# Reshaping a helical minibinder on a DUF5318 domain protein

The target was a DUF5318 domain-containing protein from Actinomycetes. The surface covered by the binder joined an aromatic patch (W68, F70 and F100) to the loop and helix around G37, Y39 and L40. Polar and charged groups lay nearby: R15, E32, D35 and T98.

Target sequence: MPVRNQRHIVDYALRKRALLRQYRAGTVSRAEVCDAGPYLLRAAEYHGERIEHPCPVCTRQNMSLVAWVFGSELGQASGSARRPDELDRMTQLFSEFTVFVVEVCRMCRWNHVAISYVLGTGGTGPGRSRAQQAAAP

The binder was a 69-residue minibinder that met this surface through its first two helices. On helix 1, L14 and E15 packed against the target's F70. On helix 2, F36 covered Y39, L40 and W68, while D37 hydrogen-bonded to the backbone of Y39 and L40.

Starting binder sequence: GLEKMTAAQLLERLEELARKAEGNPAAQQKVASESFDIATLIKESPDSPEARAEAIRKLEELHDKVMSQ

The structures are computed models, and the direction of each binding change is likewise a computational prediction, never tested by measurement. Each step was compared with the best design so far.

## Step 1: D37M

D37M replaced an acid in the middle of helix 2 with a longer, uncharged side chain, and predicted affinity fell. D37 had packed against the target's G37 and Y39 and hydrogen-bonded to the backbone of Y39 and L40. Methionine cannot make those hydrogen bonds, which probably contributed, though the model gave no dependable placement for M37. The starting design remained the reference.

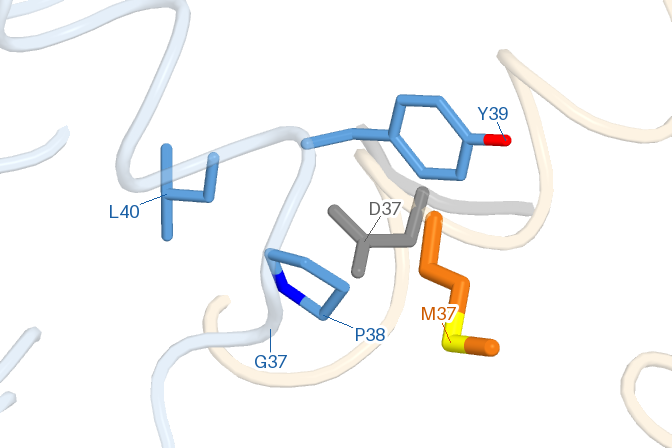
Close-up of D37M, with the old side chain in gray, the new one in orange and the target's G37, P38, Y39 and L40 in blue. In every panel, a dashed line is a polar contact in that particular model; the text counts only contacts that most of the models share.

## Step 2: Q29R/S35M

Q29R and S35M, both on helix 2, were made together, and predicted affinity rose. Q29 had hydrogen-bonded to the backbone of the target's N111; R29 instead packed against L19 and V33. S35 had touched only W68, whereas M35 reached W68, F70 and F100. A larger nonpolar side chain plausibly suited that aromatic patch, but the pair was not separated, so neither replacement can claim the gain. Both were carried forward.

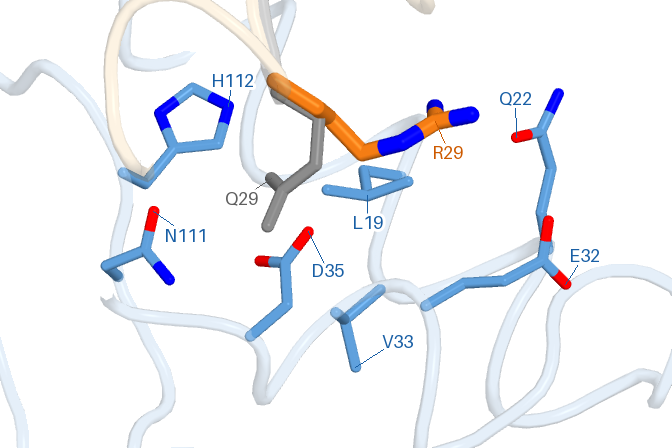
Close-up of Q29R, with the target's L19, Q22, E32, V33, D35, N111 and H112.

## Step 3: M35W

M35W exchanged the new methionine for a bulky, rigid aromatic, and predicted affinity fell sharply. M35 had packed against the target's W68, F70 and F100. No trustworthy position emerged for W35, so its contacts cannot be read. Tryptophan's size may have been too much for this spot, and M35 was kept.

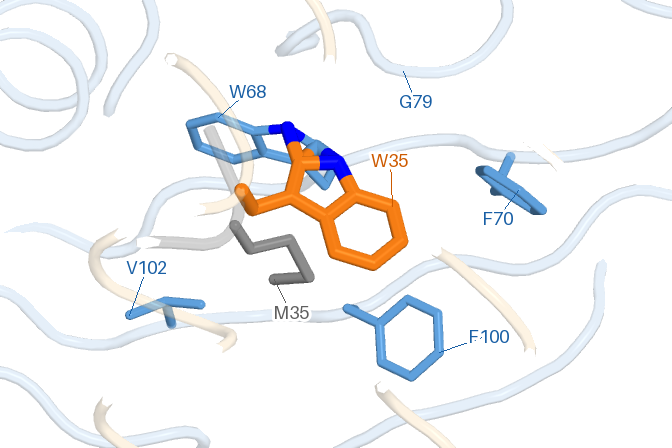
Close-up of M35W, with the target's W68, F70, G79, F100 and V102.

## Step 4: A32E/F36L

A32E and F36L put an acid and a smaller nonpolar residue on helix 2, and predicted affinity held about level. E32 of the binder formed a salt bridge with the target's R15 and packed against V113, where A32 had touched H112. L36 kept W68 and L40 but lost F36's contact with Y39. Elsewhere, helix 1 lost E15's hydrogen bond to T98 and A18's packing on F100. Gains and losses may have offset one another, but the pair cannot show each one's share. Neither was carried forward.

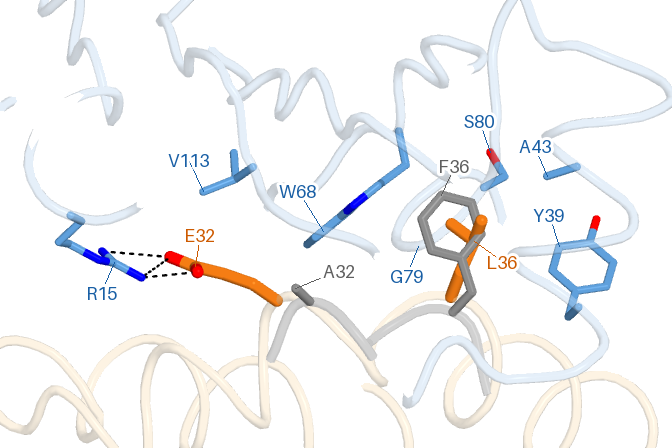
Close-up of A32E and F36L, with the target's R15, Y39, A43, W68, G79, S80 and V113.

## Step 5: T40G

T40G removed a side chain from helix 2, and predicted affinity rose by a large margin. T40 had packed against the target's Y39; G40 hardly met it. The binder also settled differently. L11, L14 and E15 on helix 1 let go of S78 and F70, while Q28 gained a hydrogen bond to R15, R29 packed against H112, and K30 formed a salt bridge with D35. The smaller residue may have made room for this shift, since its own contacts cannot account for the gain. G40 joined R29 and M35 in the best design so far.

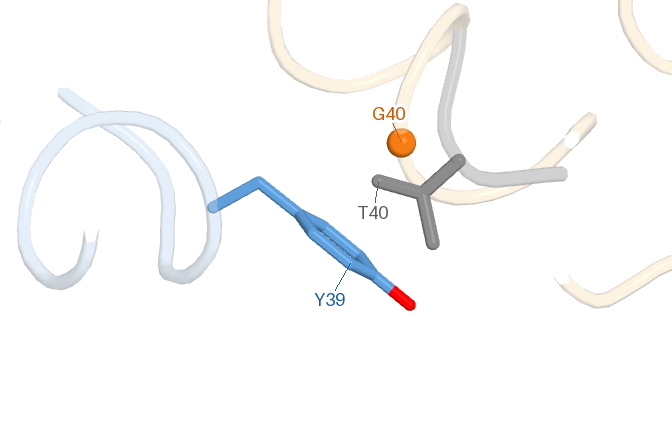
Close-up of T40G, with the target's Y39.

## Step 6: D37N/E44I

D37N and E44I removed two negative charges from helix 2, and predicted affinity fell. N37 kept its packing on the target's G37 and a hydrogen bond to the backbone of Y39, but lost the one to L40. E44 had packed against Y39 and hydrogen-bonded to it; I44 had no lasting contact. Isoleucine cannot replace that side-chain hydrogen bond, a likely part of the loss, although the two effects remain mixed. Both original acids stayed.

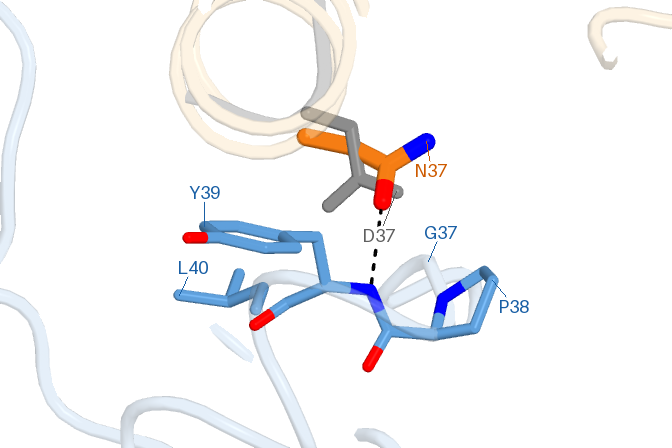
Close-up of D37N, with the target's G37, P38, Y39 and L40.

## Step 7: E44D

E44D tested a shorter acid near the end of helix 2, and predicted affinity fell. Like E44, D44 packed against the target's Y39 and hydrogen-bonded to it. The listed contacts therefore do not explain the drop. E44 was retained.

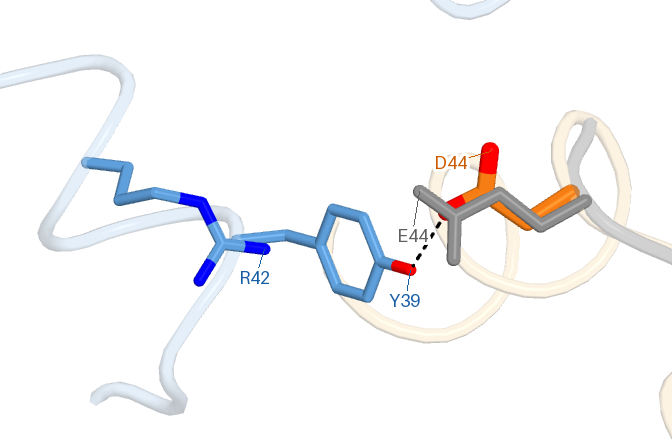
Close-up of E44D, with the target's Y39 and R42.

## Step 8: D37Q

D37Q put a longer, neutral side chain at position 37, and predicted affinity fell sharply. Q37 still packed against the target's Y39 but lost G37 and both backbone hydrogen bonds made by D37. Nearby, R29 lost its hydrogen bond to the backbone of N111. Glutamine is polar, so polarity alone was apparently not enough here; losing the charge and the short length may both have mattered. D37 stayed.

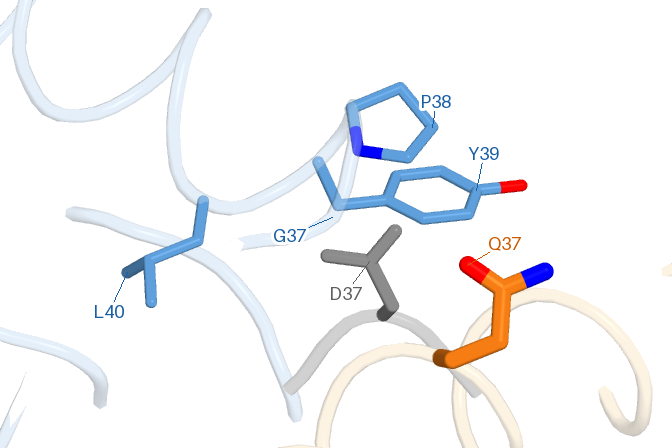
Close-up of D37Q, with the target's G37, P38, Y39 and L40.

## Step 9: D37E/H63M

D37E lengthened the acid on helix 2 while H63M put a nonpolar residue on helix 3, and predicted affinity fell. E37 packed against the target's G37, P38 and Y39 but lost the hydrogen bond to the backbone of L40. M63 kept H63's contact with F100. I56, L59 and M67 gained packing, while Q28 lost its hydrogen bond to R15 and M35 its contact with F100. The extra length of E37 may have disturbed a close fit, but the pair leaves that open. Neither replacement was kept.

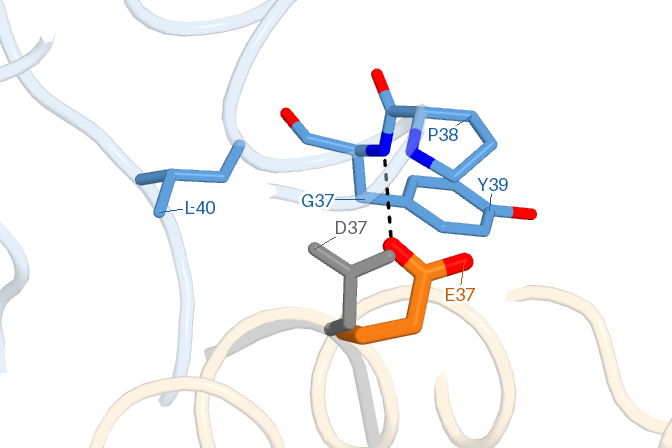
Close-up of D37E, with the target's G37, P38, Y39 and L40.

## Step 10: H63L

H63L tested a nonpolar residue alone at position 63 on helix 3, and predicted affinity fell. H63 had packed against the target's F100; L63 found no lasting partner. Helix 1 regained contacts through L11 and E15, but R29 lost N111 and H112, and K30 lost its salt bridge with D35. Losing those polar and charged contacts probably outweighed the new packing. H63 remained.

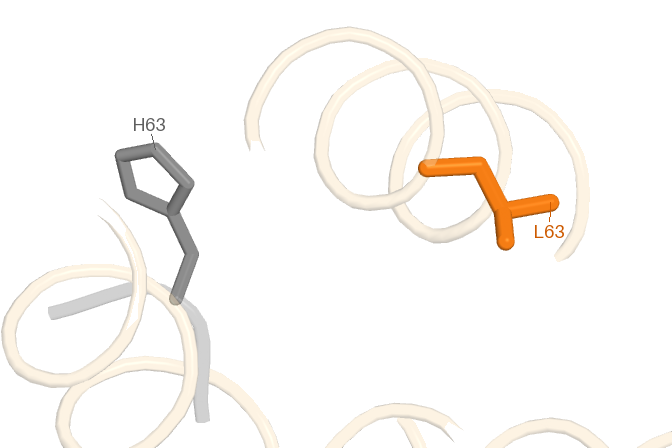
Close-up of H63L, with the old binder laid onto the new pose and no target residue close enough to be drawn.

## Step 11: A53E

A53E added a charged side chain to helix 3, and predicted affinity stayed about the same. A53 had no lasting contact with the target. E53 packed against G75 and Q76 and hydrogen-bonded to the backbone of Q76, yet these additions brought no predicted benefit. Such polar contacts may have done little more than repay the cost of giving up water. A53 was left in place.

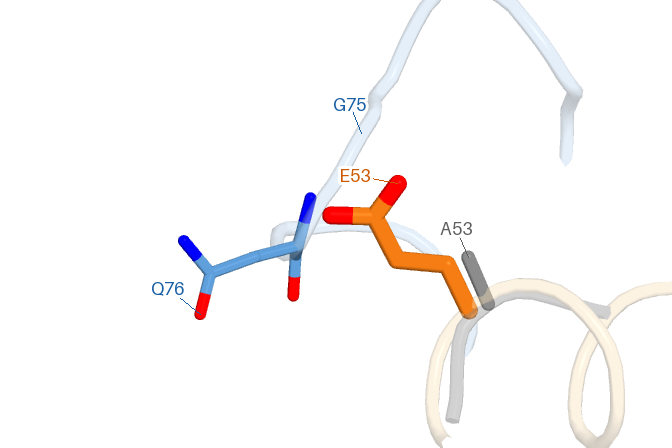
Close-up of A53E, with the target's G75 and Q76.

## Step 12: E60I

E60I swapped an acid on helix 3 for a nonpolar residue, and predicted affinity fell sharply. E60 had packed against the target's F70 and hydrogen-bonded to T98; I60 kept neither contact. L11 and E15 on helix 1 picked up contacts, while R29 and K30 lost theirs with N111, H112 and D35. Isoleucine could not supply the hydrogen bond to T98, a probable part of the loss. E60 stayed.

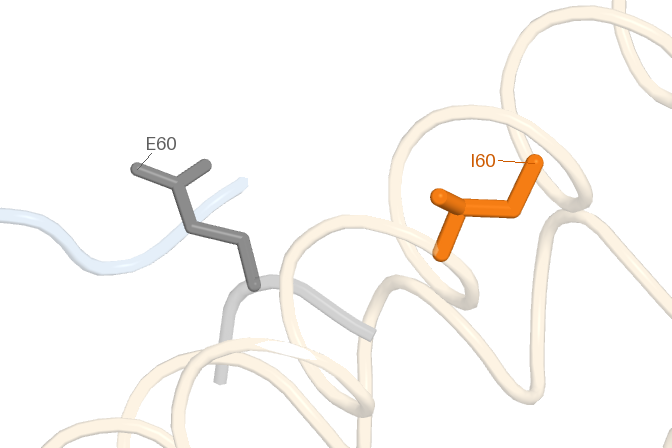
Close-up of E60I, with the old binder laid onto the new pose and no target residue close enough to be drawn.

## Step 13: H63W/M67Y

H63W and M67Y placed two aromatics on helix 3, and predicted affinity fell. W63 kept the target's F100 and added Y12. M67 had hydrogen-bonded to R15 through its backbone; Y67 packed against R15 instead, and Q28 lost its own hydrogen bond to that residue. Weaker polar contact with R15 may have cost more than the aromatic packing returned, but the replacements were not separated. Neither was adopted.

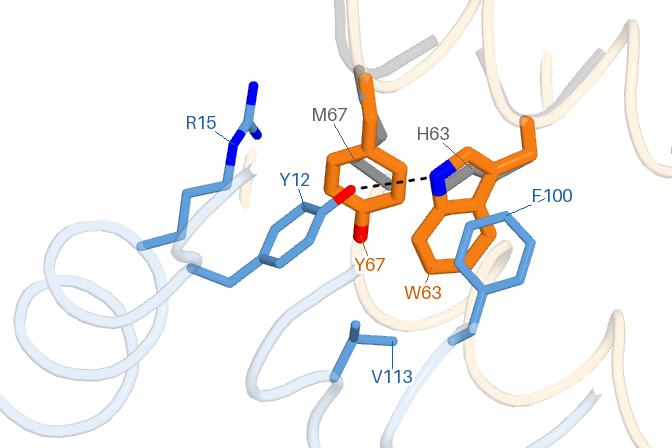
Close-up of H63W and M67Y, with the target's Y12, R15, F100 and V113.

## Step 14: M35S/D37E

M35S restored the starting serine while D37E lengthened the neighboring acid, and predicted affinity fell. M35 had packed against the target's F70 and F100; S35 made no lasting contact. E37 kept the hydrogen bonds to the backbone of Y39 and L40 and also touched P38. Losing nonpolar packing at position 35 is therefore a reasonable suspect, though not an isolated one. M35 and D37 stayed.

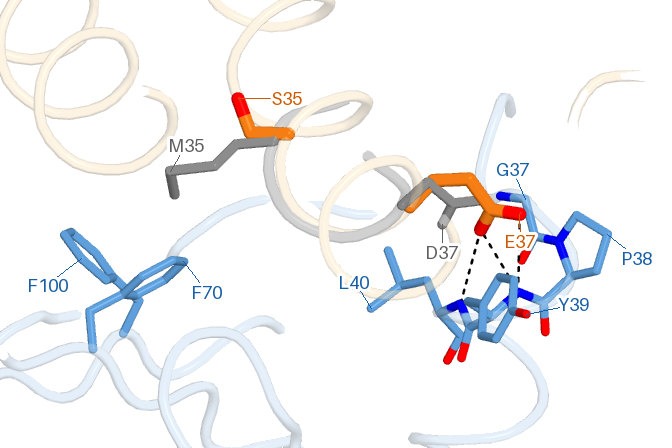
Close-up of M35S and D37E, with the target's G37, P38, Y39, L40, F70 and F100.

## Step 15: L41V/E60L

L41V trimmed a nonpolar residue on helix 2 and E60L removed the acid on helix 3, and predicted affinity fell sharply. V41 still packed against the target's Y39, as L41 had. L60 lost both F70 and the hydrogen bond to T98. The binder also shifted, and D37 lost its hydrogen bond to the backbone of Y39. As with isoleucine, leucine could not replace E60's polar contact, but the share of L41V is unknown. Neither was kept.

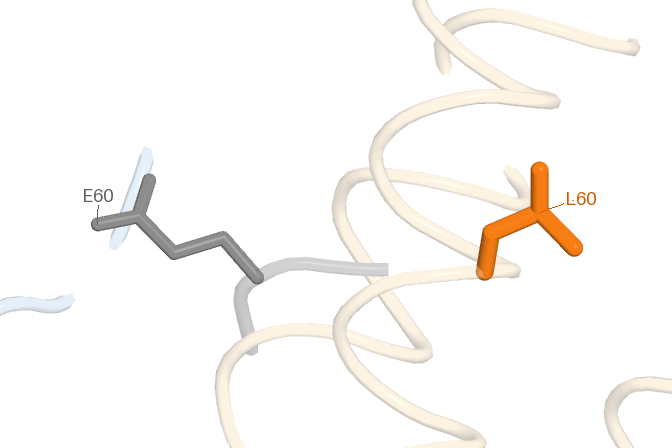
Close-up of E60L, with the old binder laid onto the new pose and no target residue close enough to be drawn.

## Step 16: R29F

R29F exchanged a positive charge on helix 2 for an aromatic ring, and predicted affinity fell sharply. R29 had formed a salt bridge with the target's D35, hydrogen bonds to N111 and the backbone of E32, and packing on L19 and H112. F29 made only slight contact with R15, and the binder shifted. An uncharged ring could not satisfy the acidic D35, which likely explains much of the loss. R29 remained.

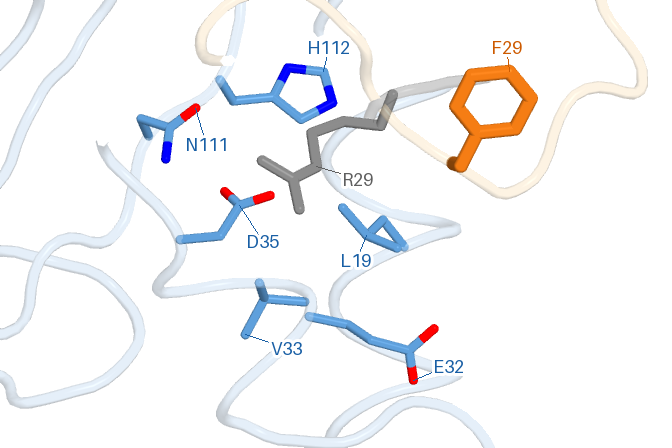
Close-up of R29F, with the target's L19, E32, V33, D35, N111 and H112.

## Step 17: D37R

D37R reversed the charge at position 37, and predicted affinity fell sharply. R37 gave up D37's contacts with the target's G37, Y39 and L40, hydrogen-bonding instead to the backbone of D35. It also lay near R109, another positive charge, and that repulsion may have contributed. The binder shifted, and K30 lost its salt bridge with D35. D37 was retained.

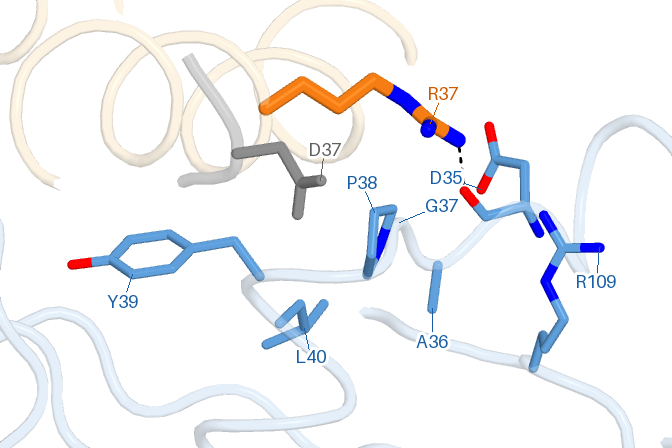
Close-up of D37R, with the target's D35, A36, G37, P38, Y39, L40 and R109.

## Step 18: A26Y/L41I

A26Y enlarged a small residue at the start of helix 2 and L41I reshaped a nonpolar one, and predicted affinity fell sharply. Y26 packed against the target's L19, V28 and E32, where A26 had made only light contact. I41 still packed against Y39. Q28, however, lost its hydrogen bond to R15. Tyrosine's bulk may have disturbed that neighboring contact, but the added packing clearly did not help, and the pair cannot assign blame. Both original residues stayed.

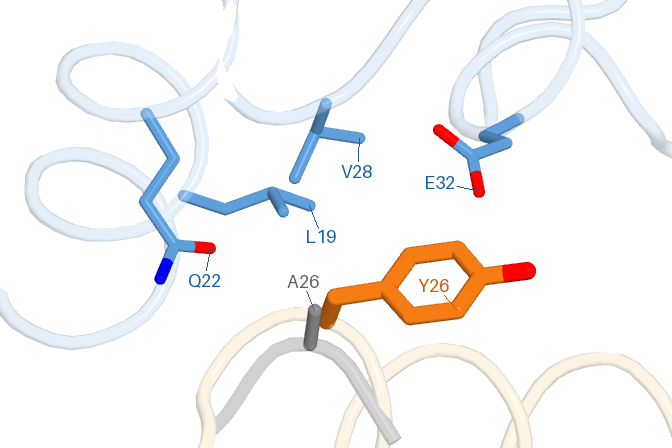
Close-up of A26Y, with the target's L19, Q22, V28 and E32.

## The best design overall

The best design was the one reached with T40G, carrying Q29R, S35M and T40G together. Its predicted affinity was far above that of the starting binder, and its modelled interface was confident.

Final binder sequence: GLEKMTAAQLLERLEELARKAEGNPAAQRKVASEMFDIAGLIKESPDSPEARAEAIRKLEELHDKVMSQ

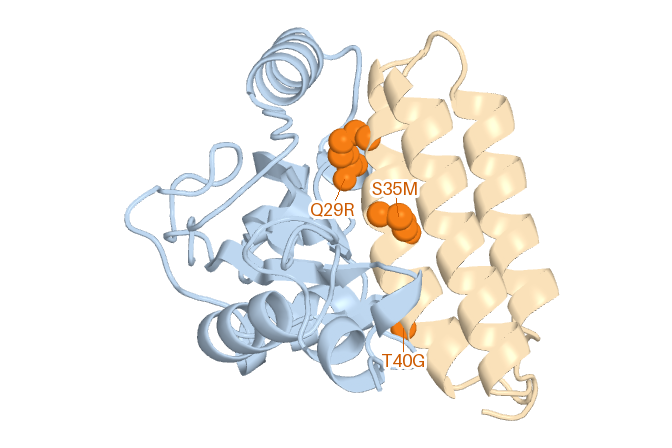
The whole final complex, with the target in pale blue, the binder in pale orange and the side chains that differ from the start as orange spheres.

## What this target wants from a binder

The predictions favored a binder whose second helix carried most of the interface, with support from the third. Position 37 favored a short acid facing the target's G37, Y39 and L40. Methionine, glutamine and arginine each lowered predicted affinity alone; asparagine and glutamate did so only in pairs, so their verdict is less certain.

Position 29 favored a positive charge near D35, and phenylalanine was a poor substitute. Position 35 favored a medium-sized, flexible nonpolar side chain against F70 and F100: tryptophan fared much worse, while the evidence against serine came from paired replacements. Glycine at position 40 brought the clearest gain, apparently by allowing a new placement rather than by adding contacts.

On helix 3, E60 was favored for its contacts with F70 and T98, and nonpolar replacements there were best avoided. Histidine was favored at position 63, where leucine alone did worse. E44 was preferred even to aspartate, for reasons the contacts did not reveal. The cautions about enlarging A26 or reshaping L41 rest on paired replacements and remain tentative.

More contact did not reliably mean stronger predicted binding. The predictions favored protecting the polar and charged contacts with R15, D35, T98 and N111 before adding bulk elsewhere.